# Editing a minibinder against a Leptospira DUF4279 domain

Target, from a DUF4279 domain-containing protein of an unclassified Leptospira: MLKKNPRTWATLVLQGKGLNPEQVSLQLGITADYTNDDKTINFENKPIQPRWQLNSKLSPDALYSDHLWDILKRIAPKRSELKELCNDYEAVFYTSIEFADWEVDGISIEPRLLLLLGDLGIRLEFLPWMEVN

Starting design, a 94-residue minibinder: DDLREIAERIKRELERFFRKLGIKVSVSIEQEEDEDDDDDDDPIWLVIVQFEHKGKPFEFDIRIEGDEDEAAPTALIDMHQAAREVRKYIAKSQ

Predicted starting complex, target first:
């Protein structure tokens, strides 16, 4: 079976000083896929900012925008609560796109999705995962 | 196996990152040891980073666990955030 899509993933992250991951899960009515809190320390033995994370459940072979919709649709019953959280904390979709070669299709993000991200105040970030050699 | 490949890739990227900073680094990969024979769980891999800056030693790790679909996004986010914290520390110590 020939694959036309690049390999992709997407993760919604809420993070920032004072964020309580358990409270975020309660407010959104959904269990996080990953959290850390201010008890986690960095290499300087300083607390990191708390983080709440929700991953797309789709295969890496799914369309890029479908990953974003998968997450947003699961939170949709709590859209107003999500908007409040995005105002109070940093909200980021971390994503990655891995192209195998020139024959793989590009990605497409429809205008409705871009408008929704803008309305919610969610930043979209592409994380490089490139290796030369 | 797939988790190990993620760990190897993170190791190479972090070695490149510290090389560009001119900082000597040691990056090792360890599989978490467990006395229980729990064959239902995927193994946990650690990418352990040790570096020294202006005479002070530092250490952190990137934990890679879960299935491949969960492990890669979290590990990549963790790697990028750790790199950002190292950059902030280096800039502050100038």
């Amino acid at each position: 079976m020939l694959k036309k899509n690049p390999r992709t993933w997407a993760t919604l992250v809420l993070q920032g000083k004072g964020l309580n991951p358990e409270q975020v899960s309660l407010q959104l009515g959904i269990t996080a896929d990953y959290t850390n809190d201010d008890k986690t320390i960095n290499f300087e033995n300083k607390p990191i900012q708390p983080r709440w994370q929700l991953n797309s459940k789709l295969s890496p072979d799914a369309l890029y925008s479908d990953h974003l919709w998968d997450i947003l649709k699961r939170i949709a019953p709590k859209r107003s609560e999500l908007k409040e959280l995005c105002n109070d904390y940093e909200a980021v979709f971390y994503t990655s796109i891995e192209f195998a070669d020139w024959e793989v299709d590009g990605i497409s993000i429809e205008p409705r999705l871009l408008l929704l991200l803008g309305d919610l105040g969610i930043r979209l970030e592409f994380l490089p995962w490139m290796e030369v050699n | 196996d797939d988790l190990r490949e993620i760990a190897e890739r993170i190791k190479r990227e972090l070695e490149r990152f510290f090389r560009k900073l001119g900082i000597k680094v040691s990056v090792s990969i360890e599989q978490e040891e467990d006395e229980d024979d729990d064959d239902d769980d995927d193994p946990i891999w650690l990418v352990i980073v040790q570096f020294e800056h202006k005479g002070k030693p530092f250490e952190f790790d990137i934990r890679i666990e879960g299935d491949e679909d969960e492990a890669a996004p979290t590990a990549l986010i963790d790697m990028h955030q750790a790199a950002r914290e190292v950059r902030k520390y280096i800039a502050k110590s100038q």

The site was a face of the target's β-sheet and its flanking loops. Binder helix 2 lay across the strands, with Thr74 against target Tyr34 and Gln53, Ile77 on target Thr11 and Tyr94, and Asp78 and Arg84 paired with target Arg51 and Glu125. Helix 1 met the target's C-terminal tail around Trp129, while binder Phe51, Phe58, Phe60, Val86 and Tyr89 gathered around Phe43 in a target loop.

All structures and effects on binding described here were computed, not measured. Each variant was built on, and compared with, the current lead, which at first was the starting design. Edited residues are always the binder's.

1. Phe58→Ala with Glu59→Gln, both on strand 3, was predicted to be neutral. Phe58 had rested against target Phe43, which alanine only grazed, and position 59 stayed marginal. Some contacts with target Trp129 and Leu127 also lapsed. The other residues around Phe43 may have made one ring dispensable. Neither edit was kept.

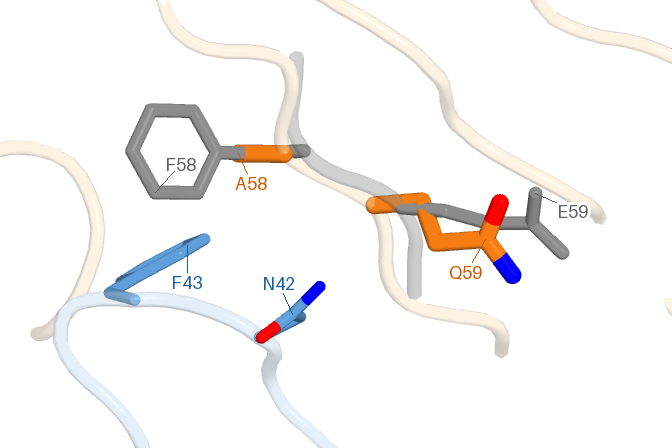
Phe58→Ala and Glu59→Gln near target Asn42 and Phe43, with the old binder laid onto the new pose, old side chains gray, new ones orange and target residues blue. Only one of the repeated predictions is pictured each time, with dashes for its possible hydrogen bonds; the text follows the consensus of the predictions, so the two can differ.

2. Asp69→Val with Thr74→Glu, on helix 2, brought a large predicted loss and was discarded. The variant could not be placed reliably on the target. Asp69 had been peripheral, whereas Thr74 had packed on target Tyr34 and hydrogen-bonded to Gln53. A longer, charged side chain plausibly suited that spot poorly, though the edits were not separated.

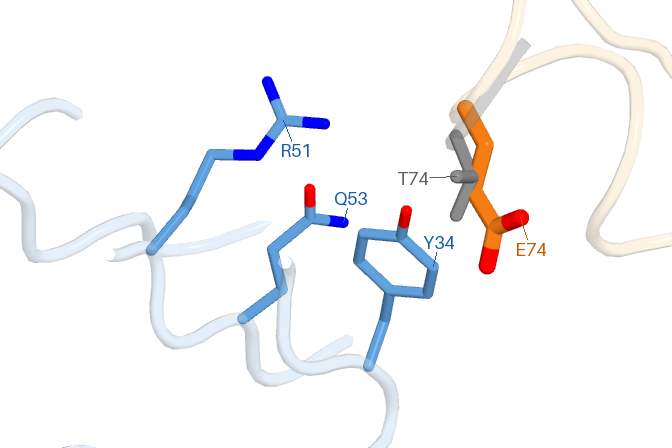
Thr74→Glu with target Tyr34, Arg51 and Gln53.

3. Arg9→Lys on helix 1, together with Glu59→Ala, ranked about level with the current lead and was not adopted. Lysine still leaned on target Trp129 but lacked arginine's hydrogen bond to that backbone and its salt bridge to target Glu98. Ala59 merely brushed the target. Those polar links apparently added little.

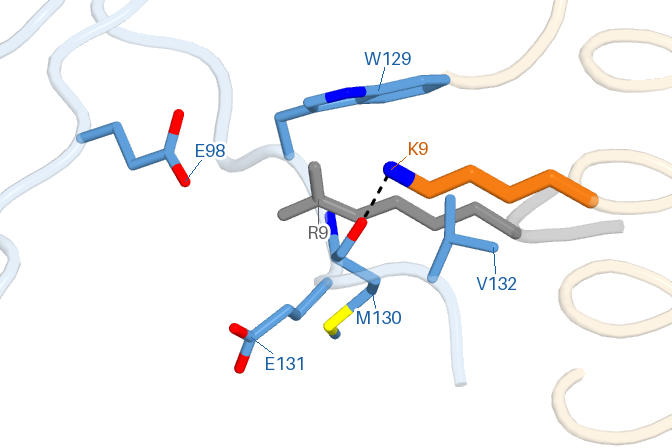
Arg9→Lys with target Glu98 and Trp129 through Val132.

4. Arg16→Asn on helix 1 plus Thr74→Met was predicted to diminish binding, and the current lead stood. No dependable pose emerged. Arg16 had only skimmed the target's tail, so suspicion fell on position 74, where methionine lacked the hydroxyl that could bond to target Gln53.

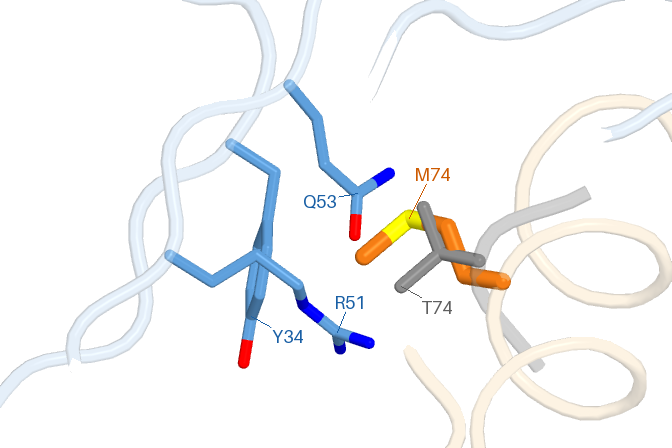
Thr74→Met with target Tyr34, Arg51 and Gln53.

5. Ala72→Tyr with Pro73→Arg, early in helix 2, was predicted to boost binding and became the current lead. Alanine had made no lasting contact, but tyrosine packed on target Trp9, Met130 and Val132 and bonded to the Met130 backbone. Arginine kept proline's contact with target Trp9, added packing on Asn55, and hydrogen-bonded to Thr11 and the backbones of Ala10 and Ser56. Helix 1 traded target Trp129 for Glu131 and Val132. The longer side chains probably reached unused surface, but their shares of the gain were unresolved.

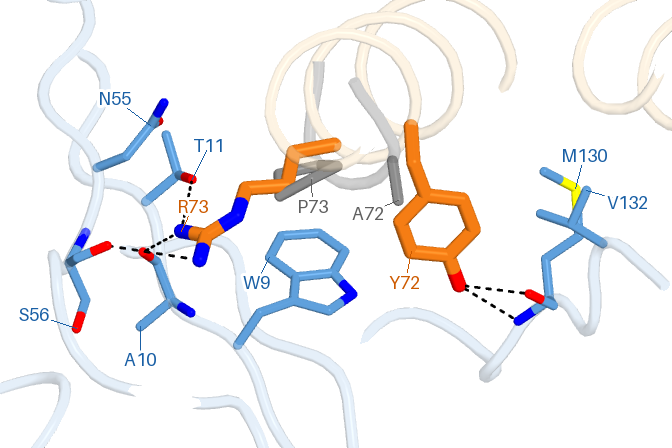
Ala72→Tyr and Pro73→Arg with target Trp9, Thr11, Asn55, Ser56, Met130 and Val132.

6. Ile10→Asp with Glu59→Tyr ranked far worse and was dropped, leaving no trustworthy pose. Both original residues had been at the fringe, Ile10 near target Met130 and Glu59 near target Asn42 and Phe43, so the contacts did not explain the loss. One possibility was that aspartate at a hydrophobic position unsettled helix 1.

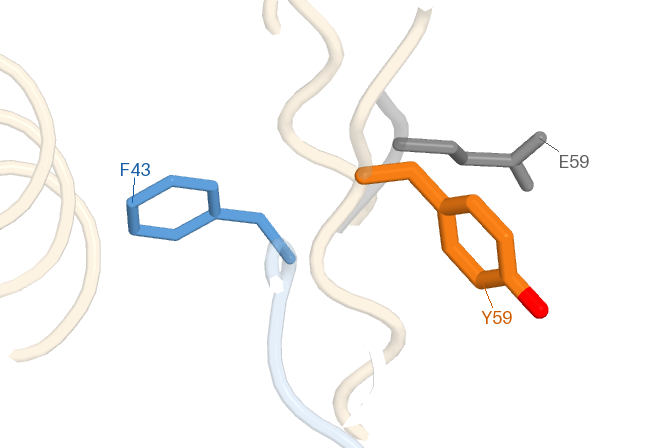
Glu59→Tyr near target Phe43, with the variant laid onto the earlier design's pose.

7. Arg84→Met, alone on helix 2, left predicted binding essentially unchanged and was not retained. Arginine had formed a salt bridge with target Glu125 while sitting near the positive Arg123; methionine made no persistent contact. Attraction and repulsion may have roughly cancelled.

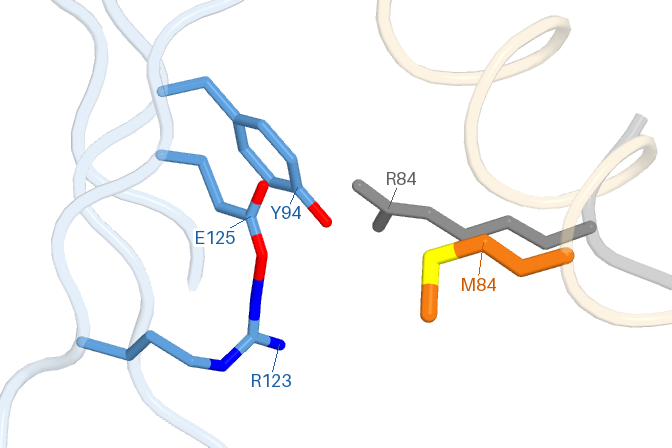
Arg84→Met with target Tyr94, Arg123 and Glu125.

8. Ile10→Met with Leu76→Met was predicted to be neutral, so the current lead remained. Met10 drifted out of contact, while Met76 on helix 2 kept leucine's packing on target Met130 and also reached Trp9. This greasy patch seemed to accept either hydrophobic side chain.

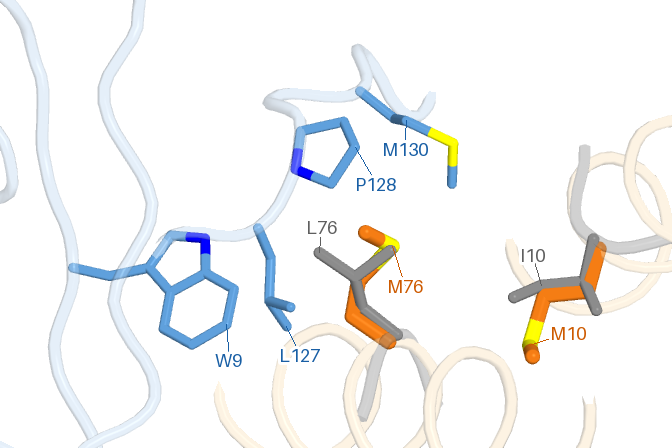
Leu76→Met and Ile10→Met with target Trp9, Leu127, Pro128 and Met130.

9. Tyr72→Met with Arg84→Ile ranked about the same and was set aside. Methionine held on to target Met130 but gave up tyrosine's backbone hydrogen bond and its packing on Trp9 and Val132. Ile84 lost both charged target neighbours. This tolerance hinted that Arg73 had supplied much of the gain in variant 5, without proving it.

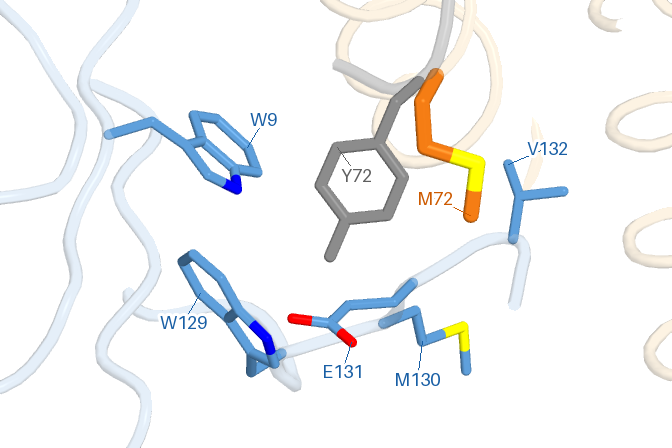
Tyr72→Met with target Trp9 and Trp129 through Val132.

10. Arg9→Tyr with Ile77→Thr was predicted to be deleterious and was not carried forward. Tyr9 stayed on target Met130 but lost the bond to the Glu131 backbone. Thr77, in the middle of helix 2, touched target Arg51 and Tyr94 but no longer Thr11, and binder Arg73 also lost its bond to Thr11. Poorer filling by the smaller, polar threonine was a likely cause, though not an isolated one.

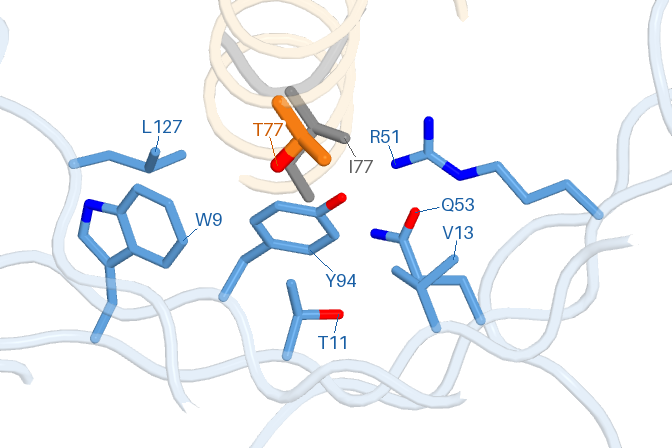
Ile77→Thr with target Thr11, Arg51, Tyr94 and neighbouring residues.

11. Asp78→Asn with Glu85→Ala, both on helix 2, made no appreciable predicted difference, and neither was kept. The salt bridge to target Arg51 became a hydrogen bond, and alanine packed on target Phe43 as glutamate had. A neutral polar partner appeared sufficient for Arg51.

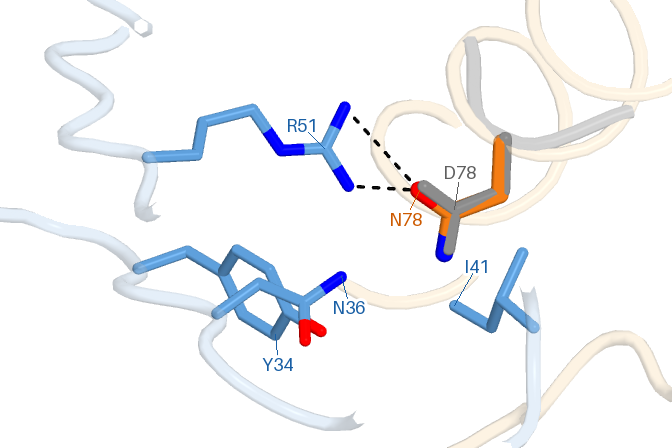
Asp78→Asn with target Tyr34, Asn36, Ile41 and Arg51.

12. Ile77→Ala, on its own, produced a large predicted loss and was rejected. Isoleucine had sat on target Thr11 and Tyr94; with alanine, no convincing pose was found. Trimming it to a methyl group presumably left a void between helix and sheet, which also fitted the threonine result.

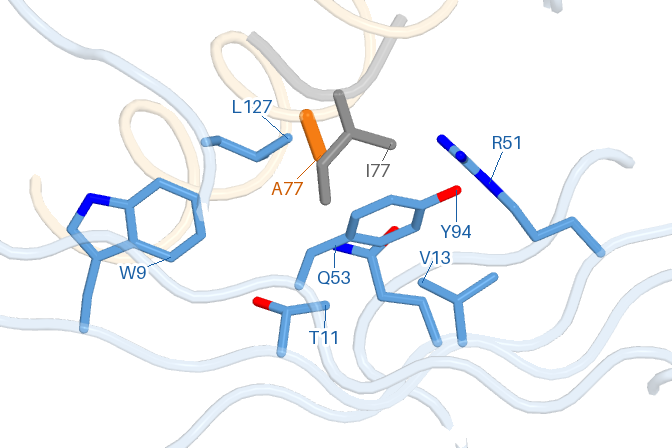
Ile77→Ala with target Thr11, Tyr94 and neighbouring residues.

13. Glu70→Ser, near the start of helix 2, gave a predicted gain and became the current lead. Glutamate had lain close to target Asp33, like charge against like. Serine removed that opposition and hydrogen-bonded to target Asn55, while binder Arg73 gained a further bond to target Ser56. The new bonds probably mattered, since the Asp33 encounter had also disappeared in variants 7 and 11 without net benefit.

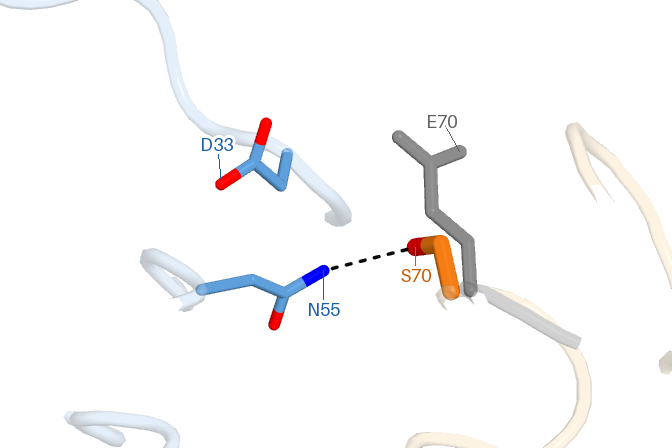
Glu70→Ser with target Asp33 and Asn55.

14. Ile6→Met with Arg9→Glu, both on helix 1, ranked worse and was abandoned. They still packed on target Val132 and Met130, respectively, but position 9 lost its bond to the target Glu131 backbone, and binder Arg73 its newest bond to target Ser56. An acid beside Glu131 may have been unfavourable, although Met6 could not be cleared.

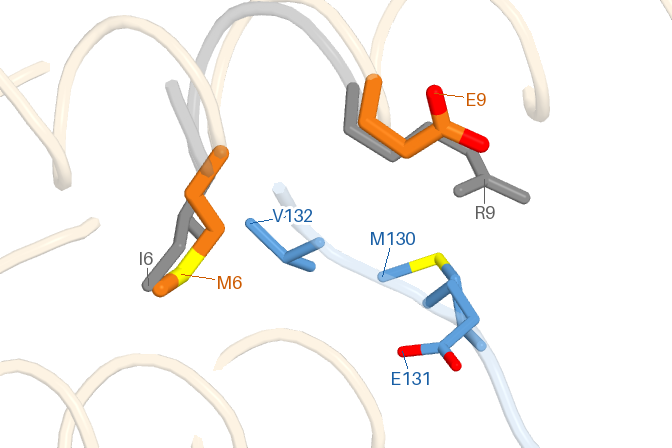
Arg9→Glu and Ile6→Met with target Met130, Glu131 and Val132.

15. Ser70→Thr with Lys92→Arg, at opposite ends of helix 2, was predicted to be beneficial, and both entered the current lead. Threonine preserved the bond to target Asn55. Lysine had lacked a steady partner, whereas arginine formed a salt bridge with target Glu44, despite nearby Lys46. Binder Ile10, Asp78 and Gln81 also picked up target Met130, Lys39 and Ile41, respectively. A firmer hold on the Glu44 loop may have helped, but neither edit was tested alone.

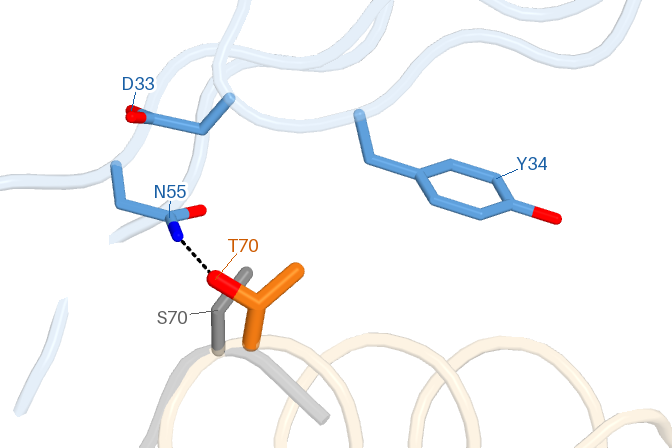
Ser70→Thr with target Asp33, Tyr34 and Asn55.

16. Thr74→Val with Val86→Thr led to a predicted loss and was not adopted. Val74, nearly threonine's shape, still packed on target Tyr34 but could not bond to Gln53. The more polar Thr86 drew back from target Phe43. Binder Glu65 and Asp78 also lost bonds to target Tyr34 and Lys39. Either edit could have been responsible.

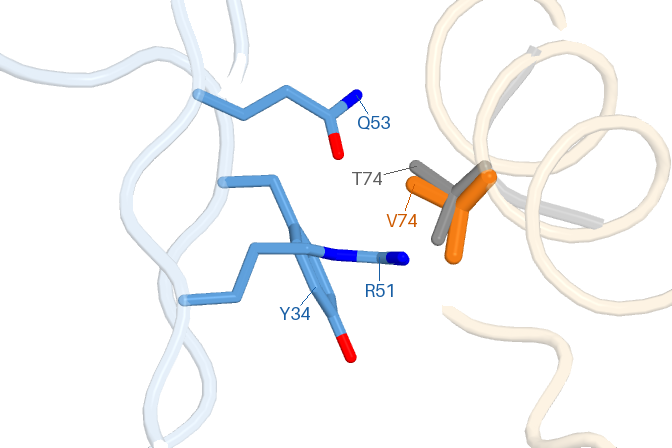
Thr74→Val with target Tyr34, Arg51 and Gln53.

17. Lys24→Glu with Glu85→Gln ranked alongside the current lead without replacing it. Position 24, in a binder loop, had no stable target contact either way. Glu85 had by now packed on target Asn42 and paired with Lys46; glutamine exchanged these for packing on Phe43. That salt bridge seemed expendable.

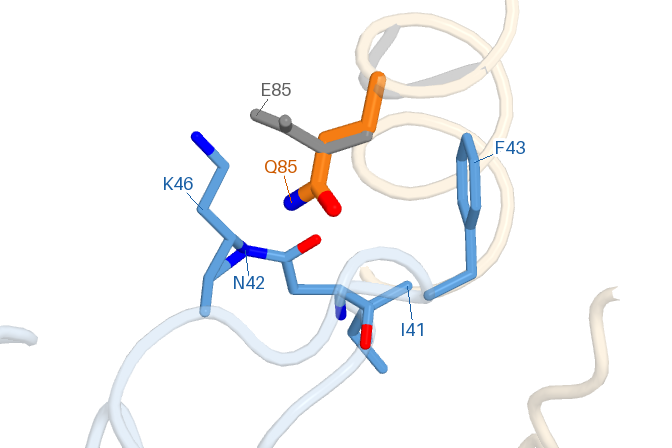
Glu85→Gln with target Ile41, Asn42, Phe43 and Lys46.

18. Arg9→Ala alone was predicted to be neutral and was not kept. Alanine lost the bond to the target Glu131 backbone but packed on Met130 and Val132. Losing that bond was therefore unlikely to explain variants 10 and 14, where the incoming side chain or the accompanying edit was the better suspect.

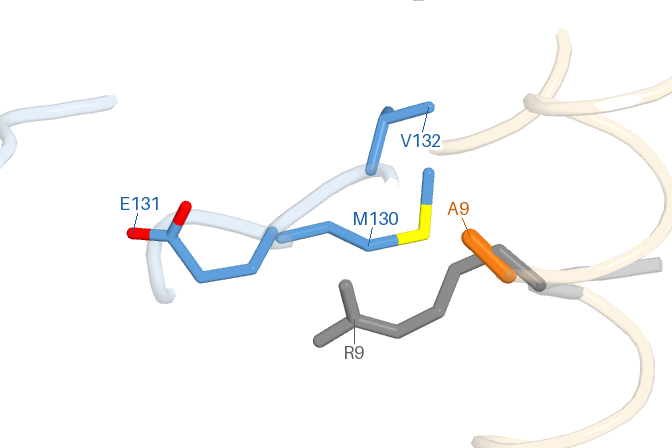
Arg9→Ala with target Met130, Glu131 and Val132.

19. Thr74→Val with Glu85→Gln was predicted to diminish binding, leaving the current lead in place. Valine again kept target Tyr34 and lost Gln53, and binder Glu65 and Asp78 again released target Tyr34 and Lys39. Gln85 bonded to target Asn42 and packed on Phe43. Because Glu85→Gln had been tolerated in variant 17, the missing threonine hydroxyl was the likeliest cause.

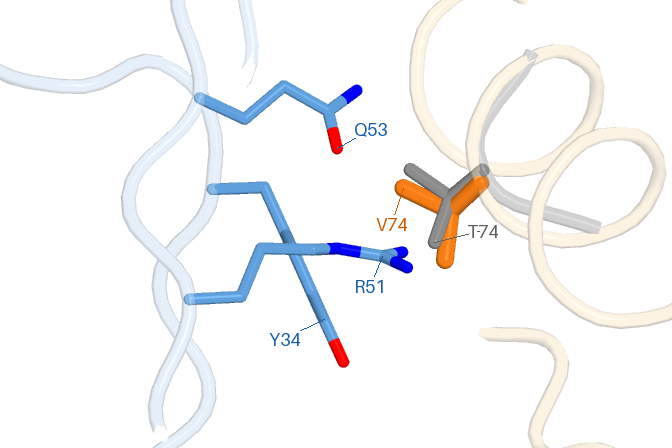
Thr74→Val with target Tyr34, Arg51 and Gln53.

The best design was variant 15, carrying Glu70→Thr, Ala72→Tyr, Pro73→Arg and Lys92→Arg. It ranked far better than the start, and its interface was predicted with confidence.

Final design: DDLREIAERIKRELERFFRKLGIKVSVSIEQEEDEDDDDDDDPIWLVIVQFEHKGKPFEFDIRIEGDEDTAYRTALIDMHQAAREVRKYIARSQ

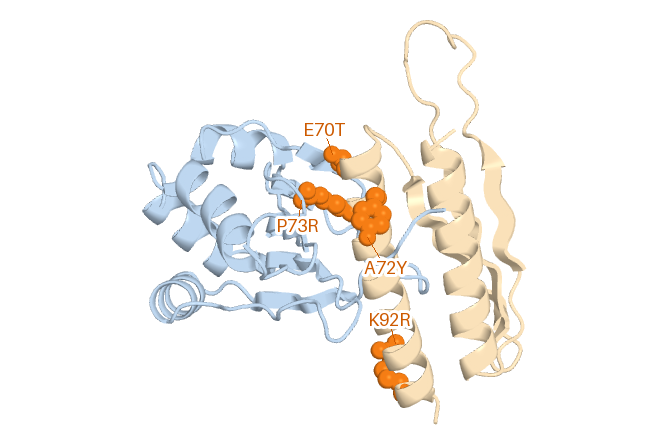
The whole final complex, with the target pale blue, the binder pale orange and side chains that differ from the start as orange spheres.

For this target, the predictions favoured a helix fitted closely to the sheet. Binder position 77 needed hydrophobic bulk such as isoleucine over target Thr11 and Tyr94. Position 74 did best as threonine, packing on target Tyr34 while bonding to Gln53. Position 70 favoured a small hydroxyl side chain facing target Asn55. Arginine at 73, reaching target Thr11 and Ser56, was favoured together with tyrosine or methionine at 72 against target Met130, while 76 took leucine or methionine. Arg92, opposite target Glu44, belonged to a favourable pair of edits.

The predictions were more forgiving of the charges at binder positions 9, 78, 84 and 85, which could be neutralised, and of losing Phe58 from the cluster around target Phe43. They argued against shrinking Ile77, replacing Thr74 or leaving an acid at 70 beside target Asp33, and, less certainly, against acids at 9 and 10 near the target's tail.